# A minibinder against an immunity protein 40 domain

The target is an immunity protein 40 domain-containing protein from the Bacteroidota/Chlorobiota group: MKKELWYLGFLNEKGRALSADYESEEKALSVEDALQAIELLSEEKIAIYGGEILTEADGELVYAHDIWGKEYYYLNWYCDKSDDEERADYLQRSYDKAKEGIVEARKVADRLVKKCYIVLVTEYIHLT

The starting design is a 63-residue minibinder: MRLDLELPGYLRLAWLQFDQAVADYRNGEITEEEFREKVQDLREVVRRYDPDVDIDFEEYLNQ

Here is the predicted structure of the unmutated complex.
Amino acid sequence: MKKELWYLGFLNEKGRALSADYESEEKALSVEDALQAIELLSEEKIAIYGGEILTEADGELVYAHDIWGKEYYYLNWYCDKSDDEERADYLQRSYDKAKEGIVEARKVADRLVKKCYIVLVTEYIHLT
Amino acid sequence: MRLDLELPGYLRLAWLQFDQAVADYRNGEITEEEFREKVQDLREVVRRYDPDVDIDFEEYLNQ
Repeated sequence: MKKELWYLGFLNEKGRALSADYESEEKALSVEDALQAIELLSEEKIAIYGGEILTEADGELVYAHDIWGKEYYYLNWYCDKSDDEERADYLQRSYDKAKEGIVEARKVADRLVKKCYIVLVTEYIHLT
Repeated sequence: MRLDLELPGYLRLAWLQFDQAVADYRNGEITEEEFREKVQDLREVVRRYDPDVDIDFEEYLNQ
């Protein structure tokens, strides 16, 4: 069974382009699709370096903190590996942090009655 | 704030980490030396993307 491209295929199928004006391998996912993506990345043993929260304004994707308010900048996250951390521990921590970030973003978006999209920044970017 | 969706993700995360380092320095959680090391890390990431870009970090030290 070939699993090495499942996340990338999922992203291509489910992801929304970040801009109509340029092509990127990065795409935005709905909350539910982003949570699904974490499971695929976990199966492939690919780290999630961080993530960003986007929303929709005038039909375009923009940073949530630019629309919702600068106090929501904290919803964007990163997860660096410590030098003395085992890779398996880092991978699990990166998935856990991503789940926490996505769930928090959903809670905020629901409270604000705003659309919520997630961009996951993963080590696949460094593999290509 | 230098986040721009047209930048590659690794660069966007470098800026997020830099912003966290600024906050940590201003809160006294890291030293100026530690802060300067993080600034140099970001500079190296930016140079990989565009070797001609130079970032003025002195603005952040003089808050």

The site combines exposed tyrosines with acidic side chains. From the binder's first helix, Leu13 rests on the target's strand residues Tyr49, Gly50 and Val121, while Arg12 forms salt bridges with the target's Glu26 and Glu52. In the preceding loop, binder Leu3 and Leu5 lie against target Tyr63. All structures and binding effects described here are computed, and none is measured.

## Phenylalanine in place of Leu3, glutamine in place of Leu13

The predicted verdict on phenylalanine at binder position 3 with glutamine at 13 is strongly destabilizing for binding. Originally, Leu3 meets target Tyr63 and Tyr73, and Leu13 covers a largely nonpolar patch. The new design cannot be placed reliably on the target. Burying a polar amide may be costly, but the two changes cannot be separated. The starting design remains the current lead.

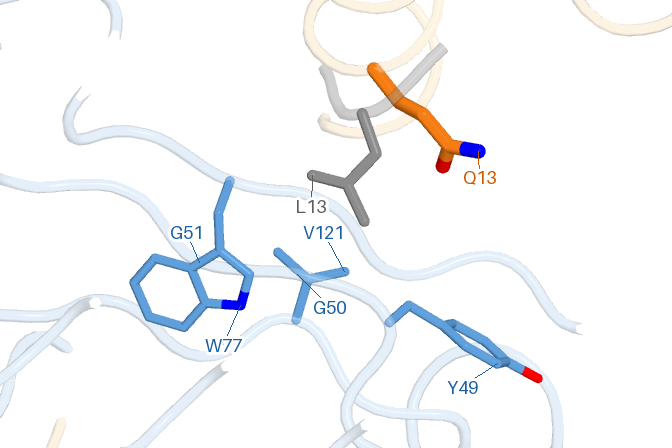
Glutamine (orange) in place of Leu13 (gray), overlaid on the earlier pose, with target Tyr49, Gly50 and Val121 in blue. In every panel, a dashed line is a polar contact in that particular model; the text goes by what most predictions agree on, which may be fewer bonds.

## Aspartate in place of Arg12

The change from binder Arg12 to aspartate is predicted to hurt binding severely, and no dependable binding mode emerges. A short, negative side chain replaces the arginine that bridges target Glu26 and Glu52, probably turning attraction into repulsion. Arginine stays.

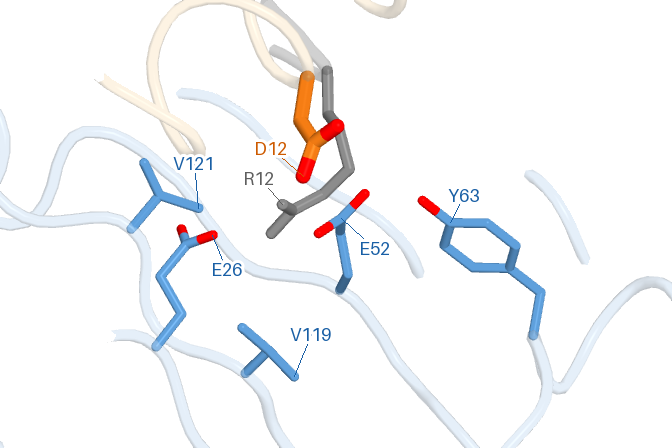
Aspartate in place of Arg12, overlaid on the earlier pose, with target Glu26 and Glu52.

## Threonine in place of Glu6, methionine in place of Leu16

Carrying Thr6 and Met16, the binder forms a modelled interaction stronger than that of the current lead. Position 6 only grazes target Tyr22, before and after. Methionine keeps leucine's contacts with target Tyr73 and Asn76 and also reaches Trp77. Its longer, flexible chain may fit this aromatic surface better, although either change could be responsible. Both are carried forward.

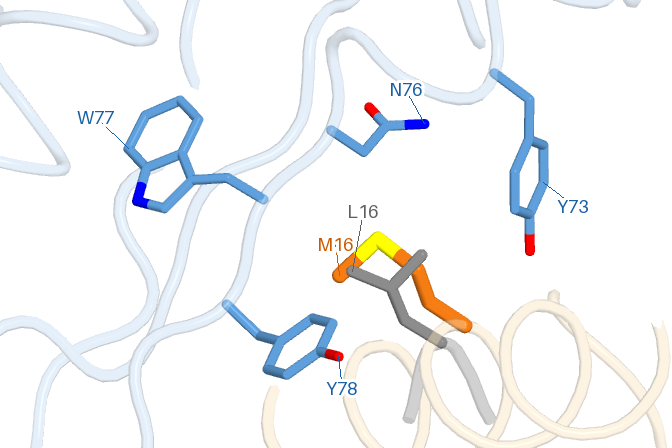
Methionine in place of Leu16, with target Tyr73, Asn76 and Trp77.

## Proline in place of Leu3, phenylalanine in place of Leu13

For binding to the target, Pro3 with Phe13 is computed to be highly detrimental. The leucines' contacts, around target Tyr63 and Gly50 respectively, give way to an arrangement too uncertain to interpret. Proline may constrain the loop, or phenylalanine may be too bulky for the strand surface. Neither is kept.

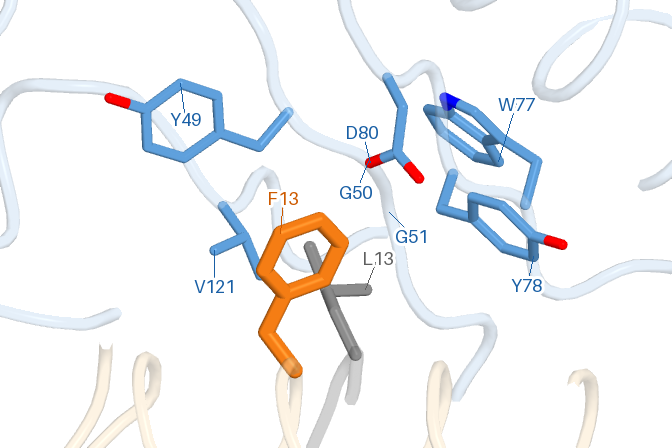
Phenylalanine in place of Leu13, with target Tyr49, Gly50 and Val121.

## Valine in place of Leu3, histidine in place of Tyr10

Versus the current lead, the design with Val3 and His10 is predicted to bind better. The smaller valine retains target Tyr63 but loses Tyr73, against which binder Asp19 also stops packing. Histidine settles against target Ile125, whereas tyrosine only brushes Val121 and Ile125. That closer fit may outweigh the losses, though neither change is tested alone. This design becomes the current lead.

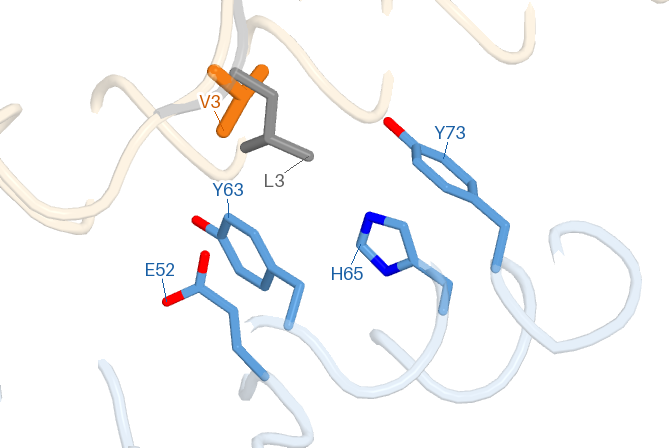
Valine in place of Leu3, with target Tyr63 and Tyr73.

## Phenylalanine in place of Leu7, glutamate in place of Gln17

The computed affinity of the design with Phe7 and Glu17 comes out behind that of the current lead. Either residue at position 7 hardly meets target Glu26. Glutamate stays against target Tyr78, but exchanges glutamine's hydrogen bond to target Asp80 for a close approach of negative charges, a plausible penalty. Elsewhere, target Tyr49 gains contact with binder His10 and loses it with binder Tyr49, while binder Met16 leaves target Glu52. Both changes are dropped.

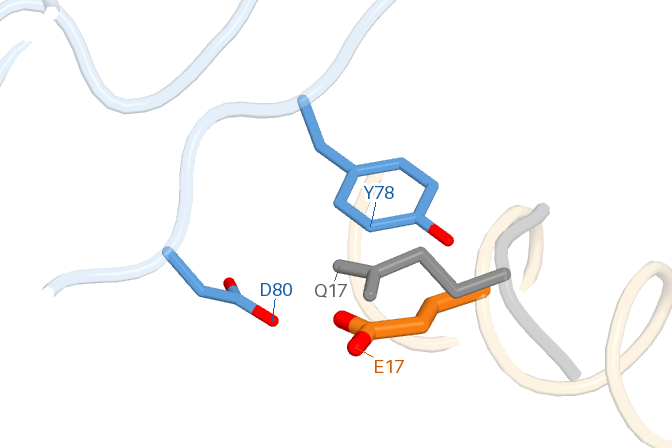
Glutamate in place of Gln17, with target Tyr78 and Asp80.

## Lysine in place of binder Tyr49

With lysine in place of the binder's Tyr49, the predicted verdict is stabilizing for binding. The tyrosine touches target Tyr49, hydrogen-bonds to Asp80 and makes a backbone hydrogen bond with His126. Lysine preserves the first contact and forms a salt bridge with Asp80, which loses its hydrogen bond to binder Gln17. Charge pairing apparently more than repays the lost bonds, and Lys49 joins the current lead.

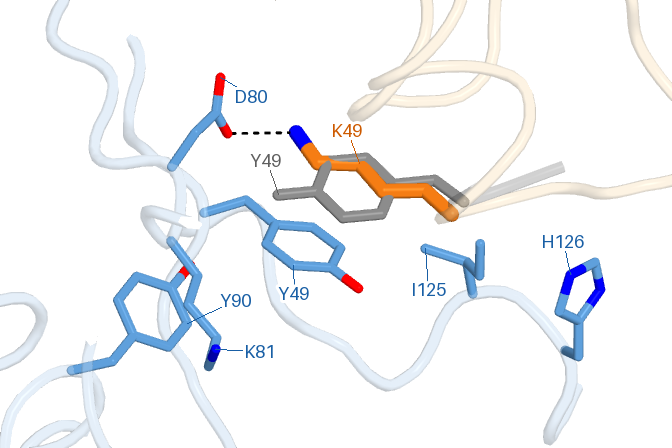
Lysine in place of binder Tyr49, with target Tyr49, Asp80 and His126.

## Arginine in place of Val45, alanine in place of Val53

The change to Arg45 and Ala53 is expected to hurt binding. Arginine keeps valine's contact with target Asp80 and adds a hydrogen bond to the backbone of target Lys81, but binder Arg48 loses its salt bridge to target Asp83. Position 53 has no lasting target contact in either form, so any effect there is presumably indirect. Both valines stay.

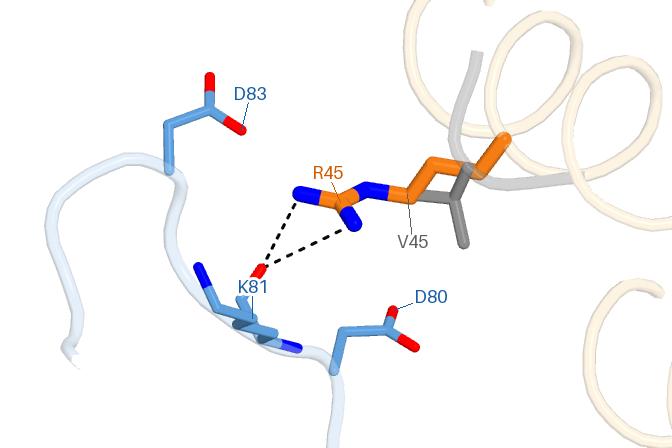
Arginine in place of Val45, with target Asp80, Lys81 and Asp83.

## Glutamine in place of Leu13, leucine in place of Asp50

Carrying Gln13 and Leu50, the binder forms a predicted interaction far weaker than that of the current lead. Glutamine still meets target Gly50 and Val121 but loses Tyr49, and Leu50 gives up aspartate's contact with target His126. The salt bridges of binder Arg48 and Lys49 disappear, as does the backbone hydrogen bond from binder Leu5 to target Tyr22. New contacts from binder His10 and Lys38 evidently do not compensate, and the design is discarded. Both designs containing Gln13 fare very poorly, which implicates it without isolating it.

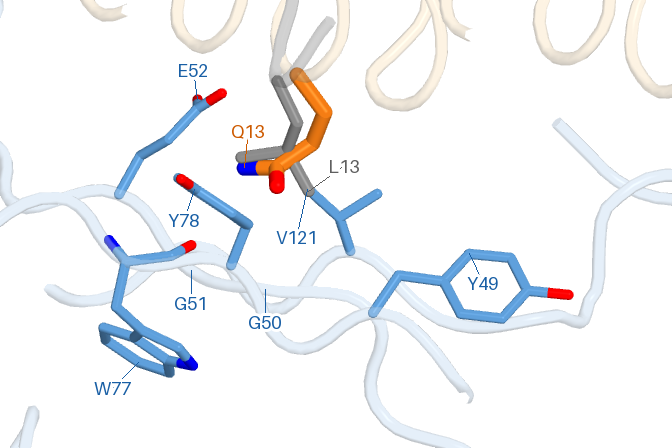
Glutamine in place of Leu13, with target Tyr49, Gly50 and Val121.

## Isoleucine in place of Val3, arginine in place of Val45

For modelled binding, Ile3 with Arg45 is about neutral. Isoleucine, like valine, lies on target Tyr63. Arginine again reaches the backbone of target Lys81 while binder Arg48 loses target Asp83, perhaps an even trade. The current lead stands.

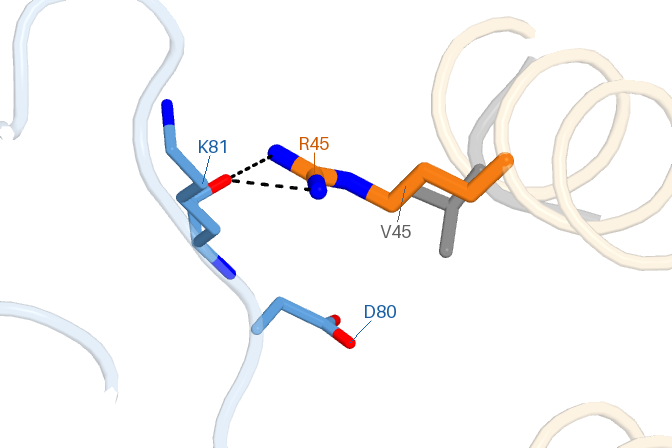
Arginine in place of Val45, with target Asp80 and Lys81.

## Arginines in place of Gln20 and Val45

Versus the current lead, the design with Arg20 and Arg45 is predicted to bind about equally well. Gln20 has no regular partner, whereas Arg20 hydrogen-bonds to the target backbone at Tyr74 and Asn76, and binder Asp19 regains packing against target Tyr73. Arg45 brings the same trade as before. The added contacts yield no clear gain, and neither change is adopted.

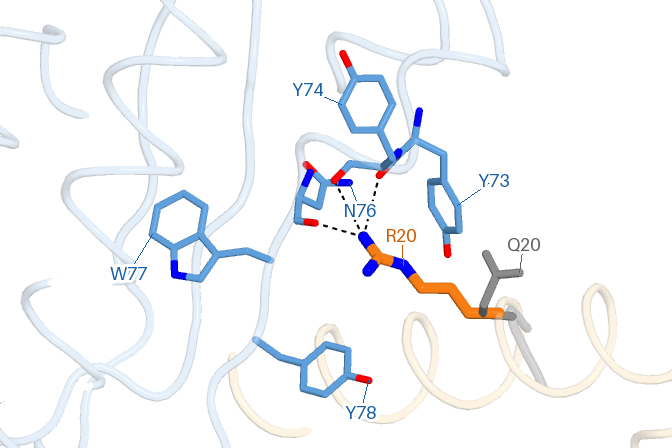
Arginine in place of Gln20, with target Tyr73, Tyr74 and Asn76.

## Serine in place of Asp4, arginine in place of Val45

The expected affinity of the design with Ser4 and Arg45 comes out roughly even with the current lead, which is retained. Position 4 only skims target Tyr63 either way. Arg45 bonds to the backbone of target Lys81, this time without the loss of binder Arg48's salt bridge. Since Arg45 is repeatedly tolerated, Ala53 becomes the likelier cause of the earlier setback, possibly through poorer packing within the binder.

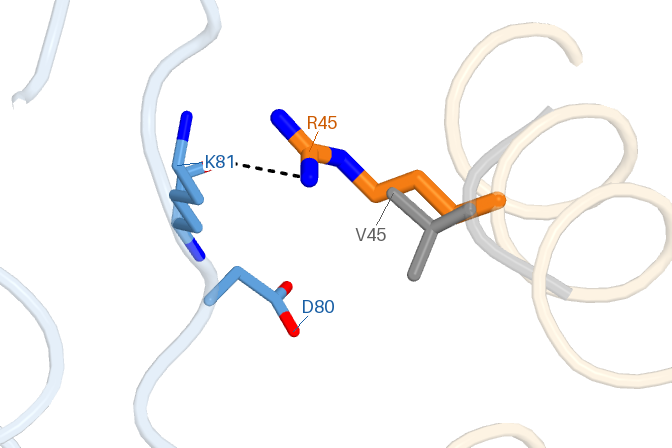
Arginine in place of Val45, beside target Asp80 and Lys81.

## Isoleucine in place of Val3, arginine in place of Gln20

The computed verdict on Ile3 with Arg20 is essentially neutral for binding. Position 3 keeps target Tyr63, and binder Gln17 recovers its hydrogen bond to target Asp80. Arg20 now only brushes target Tyr73 and Tyr74, suggesting that its hydrogen bonds are easily lost. Neither change is kept.

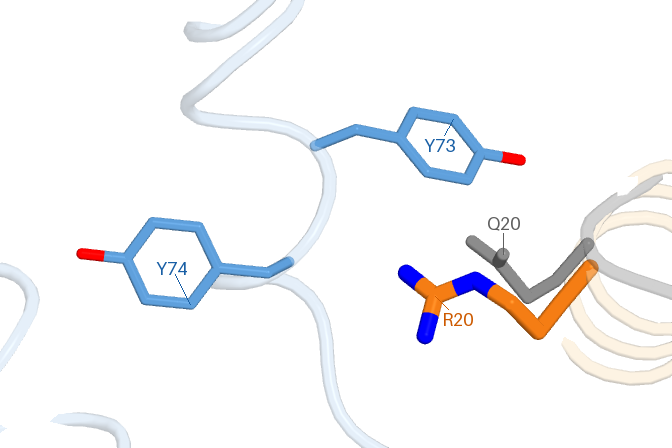
Arginine in place of Gln20, with target Tyr73 and Tyr74.

## Phenylalanine in place of Trp15

The change from binder Trp15 to phenylalanine leaves predicted binding about the same. Neither ring engages the target consistently, which probably explains the indifference. Tryptophan stays.

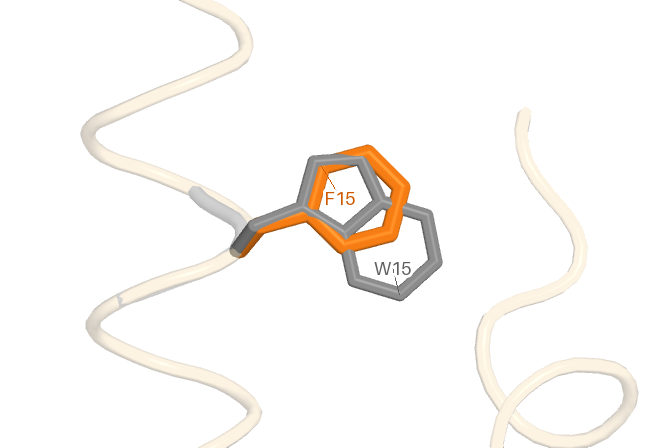
Phenylalanine in place of Trp15, with no target residue near enough to show.

## Phenylalanine in place of Trp15, arginine in place of Gln20

Carrying Phe15 and Arg20, the binder forms a modelled interaction that roughly matches that of the current lead. Position 15 remains uninvolved. Arg20 bonds to the backbone of target Asn76 and leans on Tyr78, while binder Gln17 again bonds to target Asp80. The contacts do not explain the lack of gain, and the current lead holds.

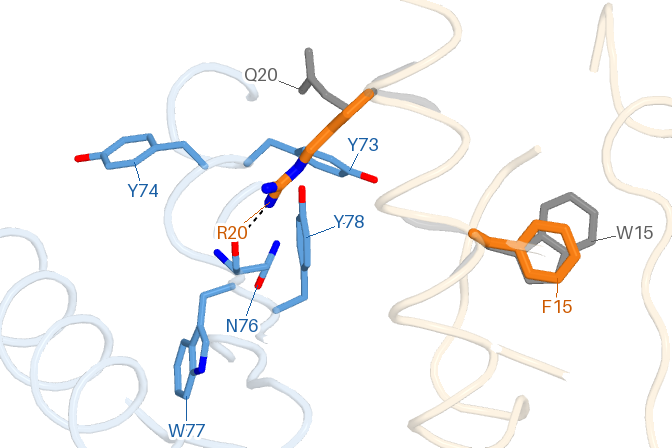
Phenylalanine in place of Trp15 and arginine in place of Gln20, with target Asn76 and Tyr78.

## Isoleucine in place of Val3, phenylalanine in place of Trp15

For binding to the target, Ile3 with Phe15 is predicted to be about neutral. Both changes conserve side-chain character: position 3 still meets target Tyr63, and position 15 still lacks a steady partner. Neither is carried forward.

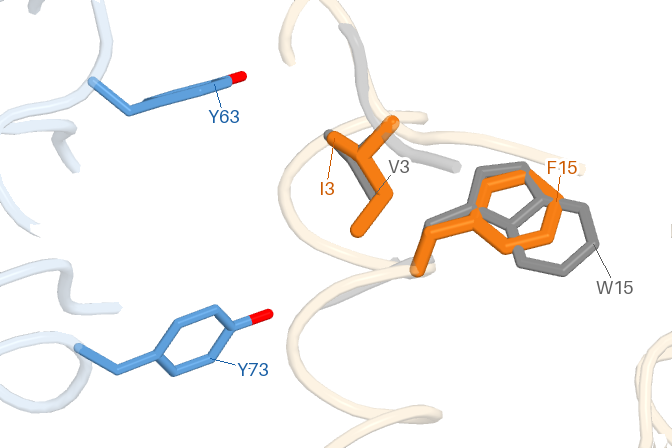
Isoleucine in place of Val3 and phenylalanine in place of Trp15, with target Tyr63 and Tyr73.

## The resulting design

The best design overall carries Val3, Thr6, His10, Met16 and Lys49: MRVDLTLPGHLRLAWMQFDQAVADYRNGEITEEEFREKVQDLREVVRRKDPDVDIDFEEYLNQ

Its interface is modelled with confidence, and it is predicted to bind far better than the starting design.

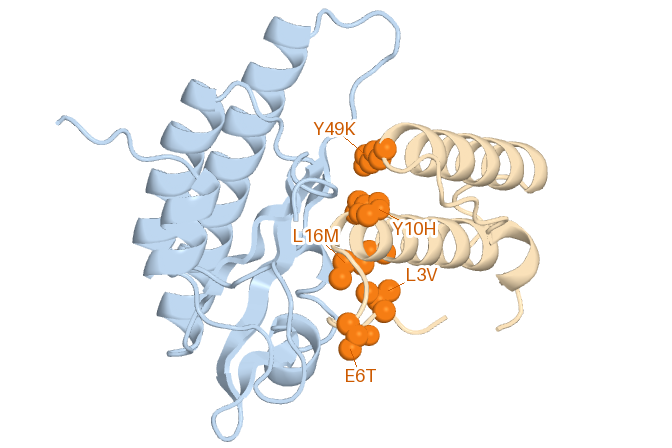
The final complex, with the target pale blue, the binder pale orange and the changed side chains as orange spheres.

## What this target wants from a binder

The predictions favor positive side chains facing the target's carboxylates. The clearest evidence, from single changes, supports binder Arg12 against target Glu26 and Glu52, and binder Lys49 against target Asp80. Acidic residues are disfavored at binder position 12 and probably at 17, where neutral glutamine serves. Placement matters, since extra arginines at 20 and 45 bring no clear benefit.

Paired changes suggest that the remaining interface favors moderately sized packing residues: binder Leu13 over target Tyr49, Gly50 and Val121; binder Met16 among target Glu52, Tyr63, Tyr73 and Asn76; and binder His10 on target Ile125. In the binder's loop, valine or isoleucine at 3 joins the unchanged Leu5 on target Tyr63. Position 15 accepts either aromatic residue tried. With less certainty about individual causes, the predictions argue against a polar or bulky replacement for binder Leu13, and against shrinking binder Val53.